The target is the tRNA threonylcarbamoyladenosine biosynthesis protein TsaE from a Rhodospirillaceae bacterium.

Target sequence: MIELPDEAATCTFAACLASEAVAGDIIGLSGNLGVGKTVFARAFIRTLTRPDEVVPSPTFTLMQHYDSPRLAVYHYDLYRVESDNEVEELGFDDAMANAVSLIEWPERASVPQTEQRLDILIKEVYGACAEKRHLKINVGEGWSKRFQSILAVFEATAND

Starting nanobody, numbered sequentially rather than by an antibody scheme: QVQLQESGGGLVQAGGSLRLSCAASGNISSLYYMGWYRQAPGKEREFVAAIFGFALIKYADSVKGRFTISRDNAKNTVYLQMNSLKPEDTAVYYCASGLGRYWGQGTQVTVSS

Predicted complex (target, then binder):
Amino acid sequence: MIELPDEAATCTFAACLASEAVAGDIIGLSGNLGVGKTVFARAFIRTLTRPDEVVPSPTFTLMQHYDSPRLAVYHYDLYRVESDNEVEELGFDDAMANAVSLIEWPERASVPQTEQRLDILIKEVYGACAEKRHLKINVGEGWSKRFQSILAVFEATAND
Amino acid sequence: QVQLQESGGGLVQAGGSLRLSCAASGNISSLYYMGWYRQAPGKEREFVAAIFGFALIKYADSVKGRFTISRDNAKNTVYLQMNSLKPEDTAVYYCASGLGRYWGQGTQVTVSS
């Protein structure tokens, strides 16, 4: 479990992940409405593309594609998904070949289970700090070495 | 696969300035993270500043407002502008990439009182 004391820490962790992402990676973001999934996604995508990238949640479009010099990103929001047929039309297979898939509400559909999957549950923390979050992370085998580097850099760059 | 070379260190009086450079070569795709660390004699290496891709810059609290990290993508070079230097900033400064997988050999910064 990882503690994020504020929104800046959320953005830093997302940037660490983005710095290590490769084509075929799938990153699931779970948690309640308003918990910070889109804040995380925005920081991730801006790390790869540009600092002023406009990154809304694609709640209605289900998916938004972002090009970058190194790695394309497919950003999904499955909150409104009612069936797996809707998800099949989004082209997970094509995205997996060329891009990283960043998926909000991955539990709403049959998202592929691969070794390149990393699943993050973002939880609010009862207490004084409204922006404080806890992360529970399931680390697929293809992430295990990269994840150690991510934790080391995140811990080194976080405020006391 | 990635080689990092620091330069720009030296001796400077307290209150002075130095600019460090880190030139990178090799597999450019692993250069999204570029960071500066420092190690004083007998102390653990500590974080100074980092740039994550195109968007996020982080500084250690001890250098905020005095140090500025920047990147020249055309030259694959990261800079650390160090202003208002203090004797406590005396250390070997290391450039890092690949979230700590690649390190330069370091450049000495000495700040005299």

All structures, and every verdict on whether a substitution strengthens, weakens or maintains binding, are computed rather than measured.

## Mutant 1: L56Y and L99F

Together, L56Y in CDR2 and L99F in CDR3 give a better predicted binder. The nanobody's Leu56 lies against target Thr12 and Ala15, whereas Tyr56 reaches Cys11, Ala15 and Ala43. Phe99 keeps leucine's contacts with target Glu20, Ser149, Ile150 and Val153 and adds Cys16 and Ser19. The rings probably cover these helices more fully. Both substitutions enter the parent sequence, the best design so far.

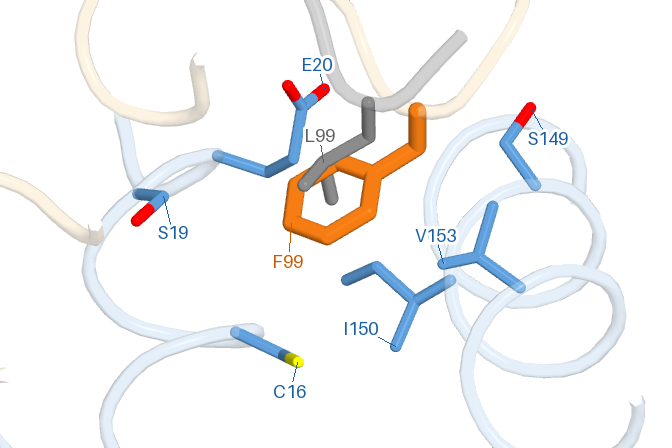
L99F beside target Cys16, Ser19, Glu20 and Val153, with the old side chain gray, the new one orange and target residues blue. In every panel, a dashed line is a polar contact in that particular model; the description keeps to bonds found in a majority of the models.

## Mutant 2: Y33L and G98V

Pairing Y33L in CDR1 with G98V in CDR3 makes a much poorer predicted binder. In the parent sequence, Tyr33 rests on target Val153 and Gly98 grazes target Glu20. The mutant cannot be placed reliably, so lost ring packing and crowding by valine are only possible explanations.

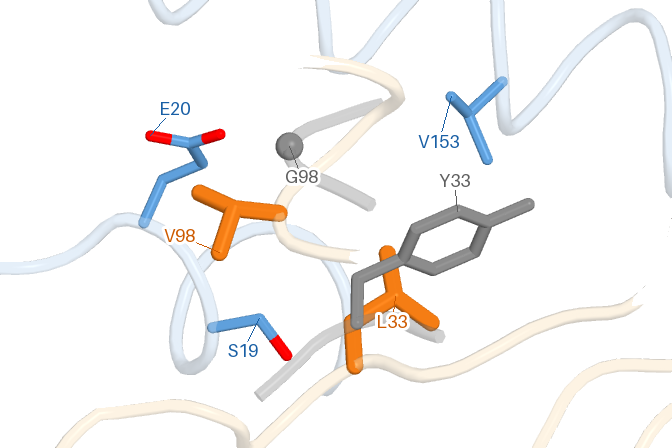
Y33L and G98V with target Ser19, Glu20 and Val153.

## Mutant 3: Y56H and R101Q

With Y56H and the CDR3 substitution R101Q, the nanobody is a far poorer predicted binder. Its His56 gains a hydrogen bond to target Thr12 but no longer reaches Ala43. Neutral Gln101 gives up arginine's salt bridge to target Glu20 and finds no lasting partner. Either loss could outweigh the new bond.

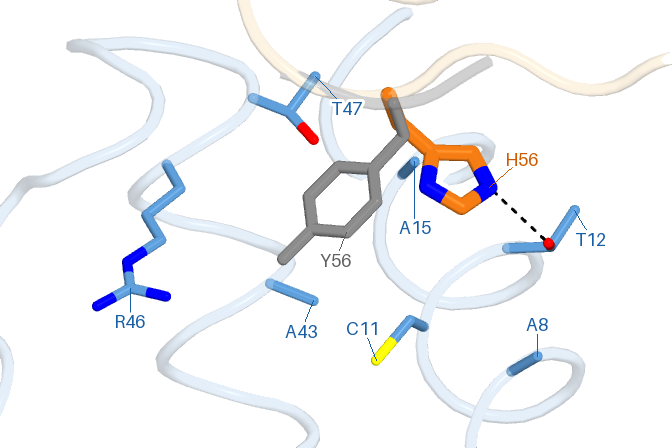
Y56H among target Cys11, Thr12, Ala15 and Ala43.

## Mutant 4: S29N and Y32H

Two CDR1 substitutions, S29N and Y32H, yield a poorer predicted binder. The nanobody's Asn29 hydrogen-bonds to target Arg70, which serine simply leans on. His32 retains tyrosine's contacts with target Ser19, Leu48 and Arg70 and adds Thr47. These apparent gains do not explain the decline.

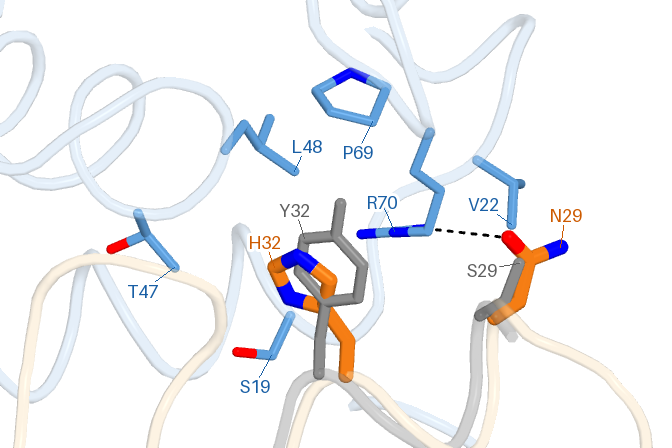
Y32H and S29N near target Ser19, Thr47, Leu48 and Arg70.

## Mutant 5: Y56L

The reversion Y56L is a poorer predicted binder than the parent sequence. Leucine trades target Cys11 and Ala43 for Thr12, while the nanobody's Phe52 loses touch with that threonine. This single change shows that Tyr56 contributes in its own right, plausibly by spanning from target Cys11 to Ala43.

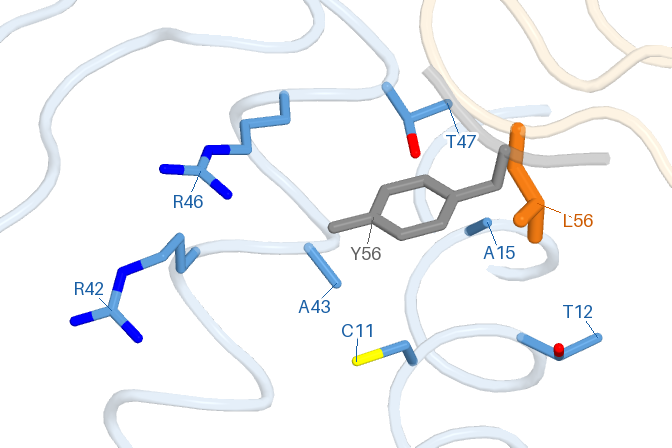
Y56L with target Cys11, Thr12, Ala15 and Ala43.

## Mutant 6: Y32T and F99Y

Combining Y32T with F99Y produces a much poorer predicted binder. The nanobody's Thr32 keeps target Ser19, loses Leu48 and hydrogen-bonds to Arg70. Tyr99 adds hydrogen bonds to target Ser19 and the Cys16 backbone. Burying a hydroxyl in this partly nonpolar site may cost more than those bonds repay, though the pair does not isolate that effect.

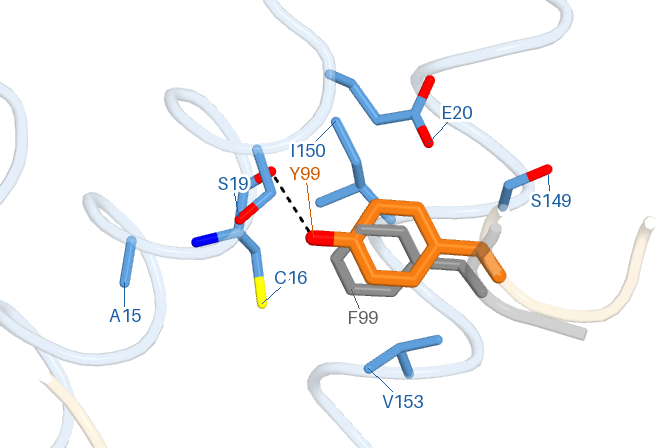
F99Y among target Cys16, Ser19, Glu20, Ile150 and Val153.

## Mutant 7: F52T and G53L

F52T and G53L, neighbors in CDR2, make a far poorer predicted binder. In the parent sequence, Phe52 covers target Thr12, Ala15 and Cys16, and Gly53 just brushes target Ser19 and Thr47. No dependable arrangement emerges for the mutant. Threonine may offer too little nonpolar surface, or leucine may not fit where glycine sits.

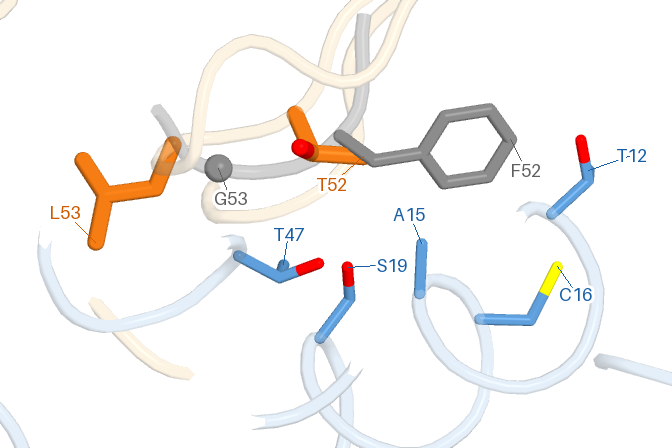
F52T and G53L overlaid on the parent's pose, with target Thr12, Ala15, Cys16, Ser19 and Thr47.

## Mutant 8: Y56V

Y56V alone gives a much poorer predicted binder. Of tyrosine's target partners, Cys11, Ala15 and Ala43, valine keeps only Ala15. The drop exceeds that with leucine, suggesting that a nonpolar side chain also needs reach here.

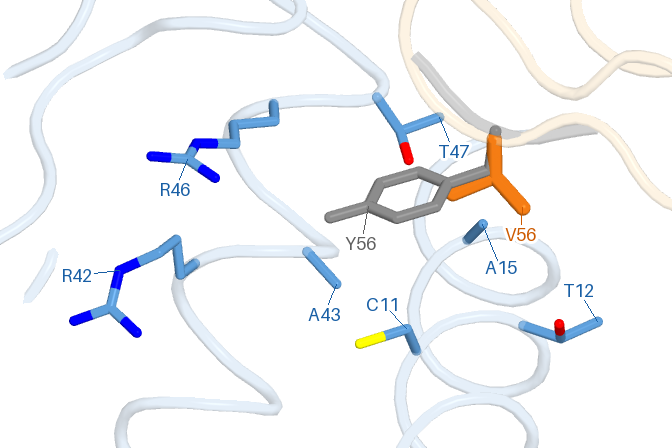
Y56V beside target Cys11, Ala15 and Ala43.

## Mutant 9: F52I and Y56I

The mutant carrying F52I and Y56I is a far poorer predicted binder. It removes both rings that lie along the target helix around Ala15, and its placement is too uncertain to assign new contacts. Branched isoleucine is presumably an inadequate substitute for a broad, flat ring at one or both positions.

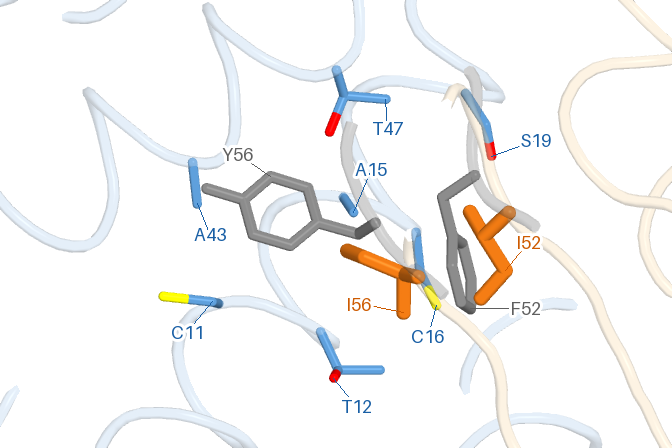
Y56I and F52I with target Cys11, Thr12, Ala15, Cys16 and Ala43.

## Mutant 10: F54Y and Y56F

F54Y and Y56F add one hydroxyl to CDR2 and remove another, leaving a much poorer predicted binder. The nanobody's Tyr54 preserves the backbone hydrogen bond to target Thr47 and the packing against Leu48, Thr49 and Pro69. Phe56 keeps tyrosine's target partners and adds Thr47. Nothing in these contacts accounts for so large a drop.

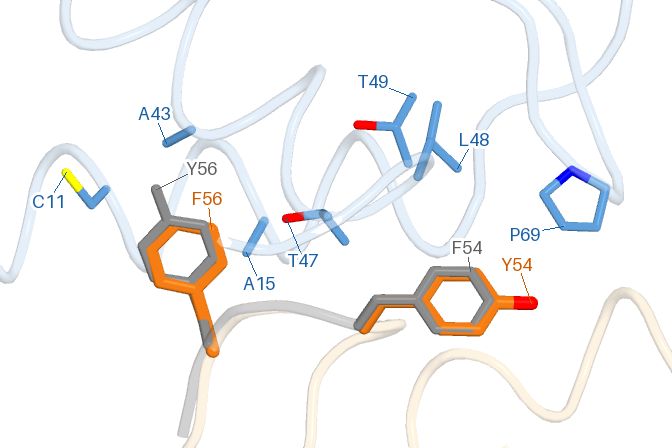
F54Y and Y56F with target Cys11, Ala43, Thr47, Leu48 and Pro69.

## Mutant 11: A55L

A55L in CDR2 results in a poorer predicted binder. Alanine nestles against target Arg46 and Pro51, but leucine holds no stable contact and the nanobody shifts. Its Tyr32 moves from target Leu48 and Arg70 to Ala15 and Cys16, and its Phe52 exchanges target Ala15 for Val153. Leucine seems to fit badly in the original orientation.

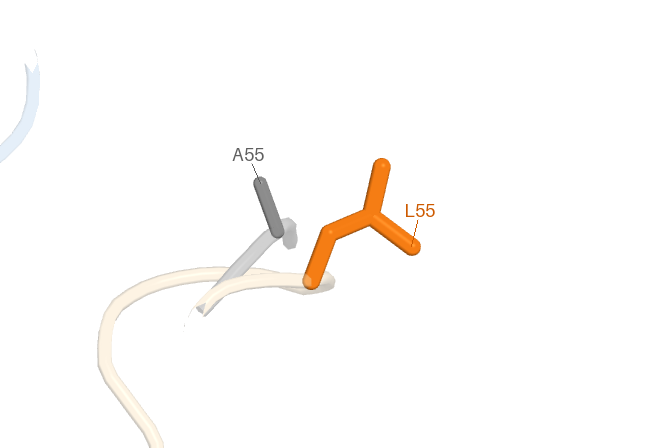
A55L with the parent overlaid on the new pose and no target residue near enough to draw.

## Mutant 12: F99V and R101G

Shortening two CDR3 side chains through F99V and R101G makes a much poorer predicted binder. Val99 touches only target Glu20, to which its backbone hydrogen-bonds, and abandons the patch around Cys16, Ile150 and Val153. Gly101 cannot form the salt bridge to target Glu20. Lost packing and lost charge pairing may both contribute.

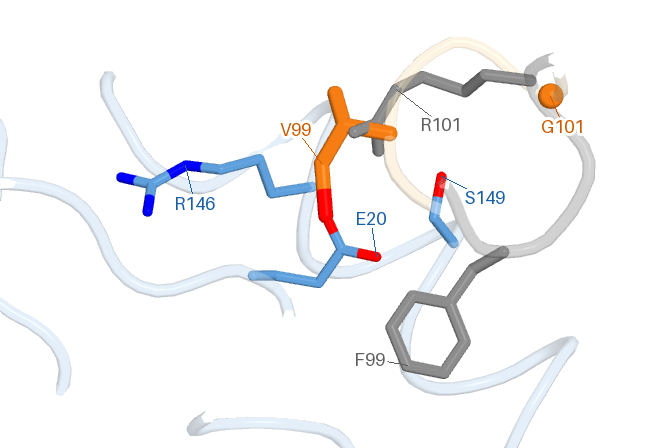
F99V and R101G near target Glu20, Arg146 and Ser149, with the parent overlaid on the new pose.

## Mutant 13: F52V and F54Y

F52V with F54Y is a far poorer predicted binder. The parent's Phe52 lies on target Thr12, Ala15 and Cys16, and its Phe54 on Leu48, Thr49 and Pro69, but the mutant has no trustworthy placement. Every mutant lacking Phe52 so far shares this problem, which implicates that ring, although it is never replaced alone.

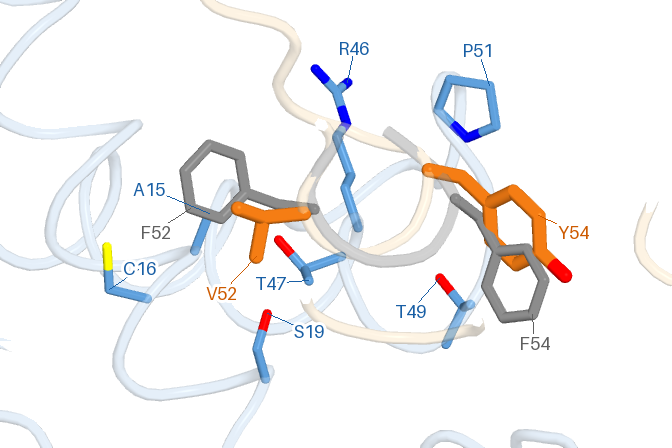
F54Y and F52V overlaid on the parent's pose, with target Ala15, Cys16, Thr47 and Thr49.

## Mutant 14: F99M

F99M gives a better predicted binder. Methionine retains target Cys16, Glu20, Ser149, Ile150 and Val153, dropping only Ser19. With no new partner to explain the gain, one possibility is that its flexible, nonpolar chain settles between the helices more comfortably than a rigid ring. Met99 joins Tyr56 in the parent sequence.

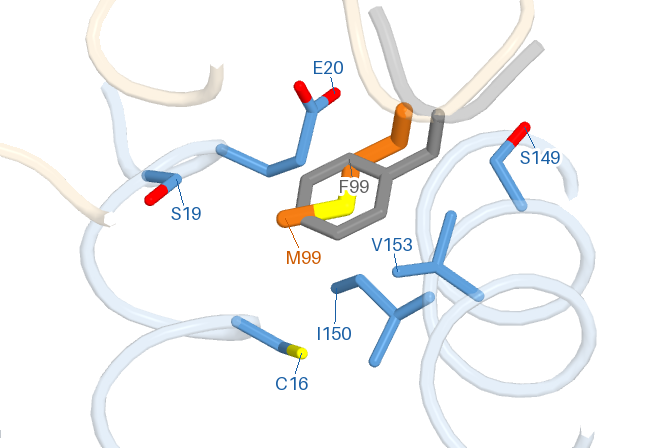
F99M among target Cys16, Ser19, Glu20, Ser149, Ile150 and Val153.

## Mutant 15: Y32A and G53A

Introducing Y32A and G53A leaves a much poorer predicted binder. The nanobody's Ala32 meets target Ala15 instead of Ser19, Leu48 and Arg70, and Ala53 skims Ala15 instead of Thr47. CDR2 also loosens: Phe54 loses its backbone bond to target Thr47, Ala55 leaves target Arg46 and Tyr56 leaves target Ala43. Either substitution might unseat the loop.

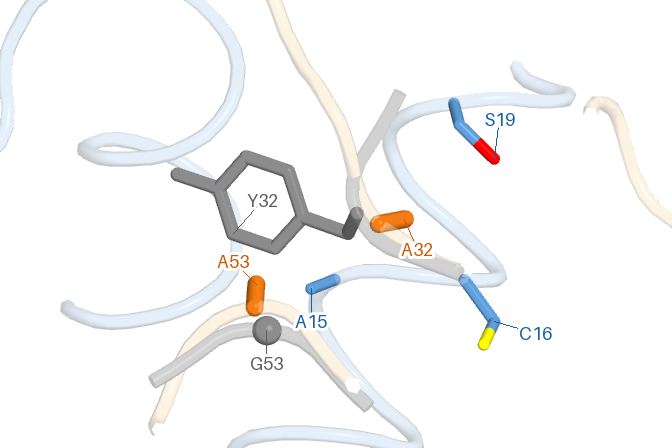
Y32A and G53A near target Ala15, Cys16 and Ser19, with the parent overlaid on the new pose.

## Mutant 16: F54Q

F54Q is a comparable predicted binder, and the parent sequence stays unchanged. Glutamine makes only glancing contact with target Pro51, without phenylalanine's packing on Leu48, Thr49 and Pro69 or the backbone bond to Thr47. Those interactions appear dispensable, a reminder that visible contacts need not all contribute much.

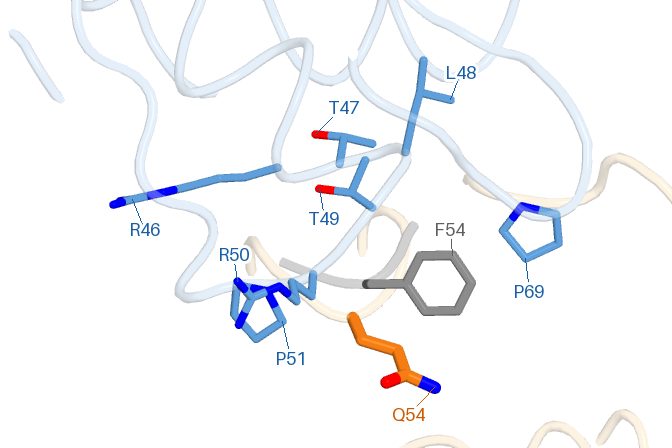
F54Q with target Thr47, Leu48, Thr49, Pro51 and Pro69.

## Mutant 17: Y32T and F54Y

Y32T and F54Y together make a better predicted binder, and both enter the parent sequence. The nanobody's Thr32 stays on target Ser19 and replaces packing against Leu48 and Arg70 with a hydrogen bond to Arg70. Tyr54 keeps all of phenylalanine's contacts. A hydroxyl is a suitable acceptor for arginine, but neither substitution can be credited alone.

Each appears earlier in a much poorer predicted binder, alongside F99Y or Y56F. Suspicion now falls on those companions, although the surrounding sequence differs too.

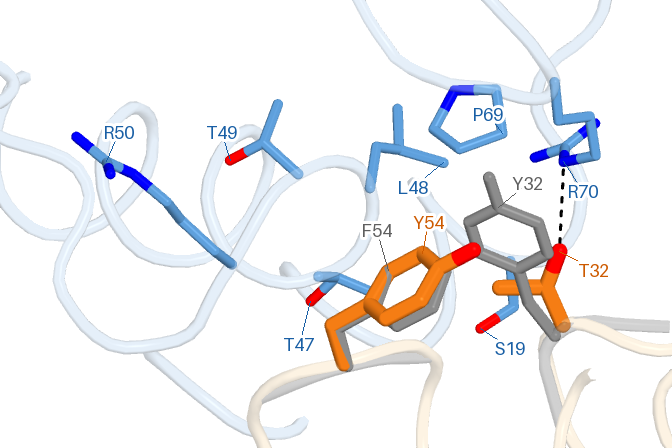
F54Y and Y32T with target Ser19, Thr47, Leu48, Pro69 and Arg70.

## Mutant 18: A55N and Y56T

With A55N and Y56T, the nanobody is a poorer predicted binder, so neither is kept. Its Asn55 maintains alanine's contacts with target Arg46 and Pro51, while Thr56 holds target Ala15 but loses Cys11 and Ala43. This echoes valine and makes the shortened residue 56 the likelier cause.

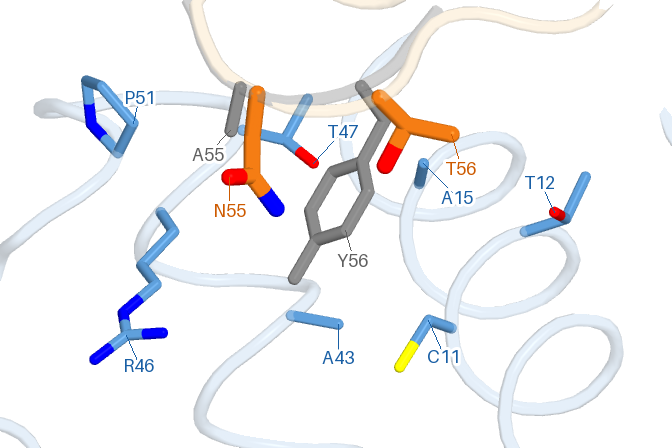
Y56T and A55N with target Cys11, Ala15, Ala43, Arg46 and Pro51.

## The final design and what the target favors

The best design is mutant 17, which differs from the start by Y32T, F54Y, L56Y and L99M. It is a far better predicted binder than the starting nanobody, and its interface is modelled with confidence.

Final sequence: QVQLQESGGGLVQAGGSLRLSCAASGNISSLTYMGWYRQAPGKEREFVAAIFGYAYIKYADSVKGRFTISRDNAKNTVYLQMNSLKPEDTAVYYCASGMGRYWGQGTQVTVSS

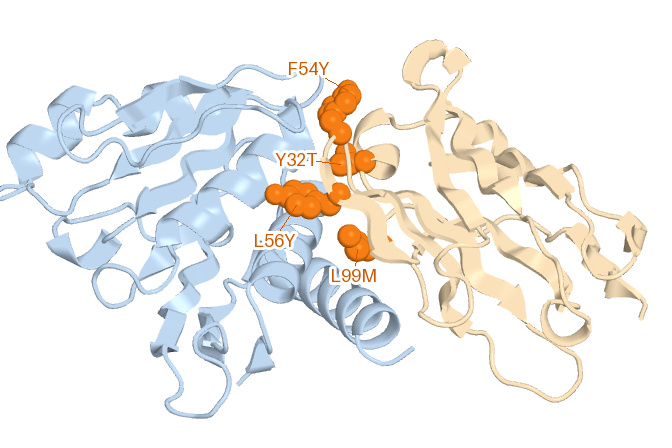
The whole final complex, with the target pale blue, the nanobody pale orange and side chains that differ from the start as orange spheres.

The predictions most clearly favor tyrosine at nanobody position 56, spanning target Cys11, Ala15 and Ala43, and flexible, nonpolar methionine at 99, between target Cys16, Ile150 and Val153. Single substitutions support both. Paired substitutions suggest keeping aromatic Phe52 against target Thr12, Ala15 and Cys16, and positively charged Arg101 opposite target Glu20. The nanobody's small, polar Thr32, bonded to target Arg70, is favored together with Tyr54, although position 54 also tolerates glutamine.

The predictions disfavor shorter aliphatic side chains at nanobody position 56 and leucine at 55. Less directly, they argue against phenylalanine at 56, valine or tyrosine at 99, replacing Tyr33, and enlarging Gly53 or Gly98. An added hydrogen bond is no guarantee of progress on this target, since several poorer predicted binders gain one.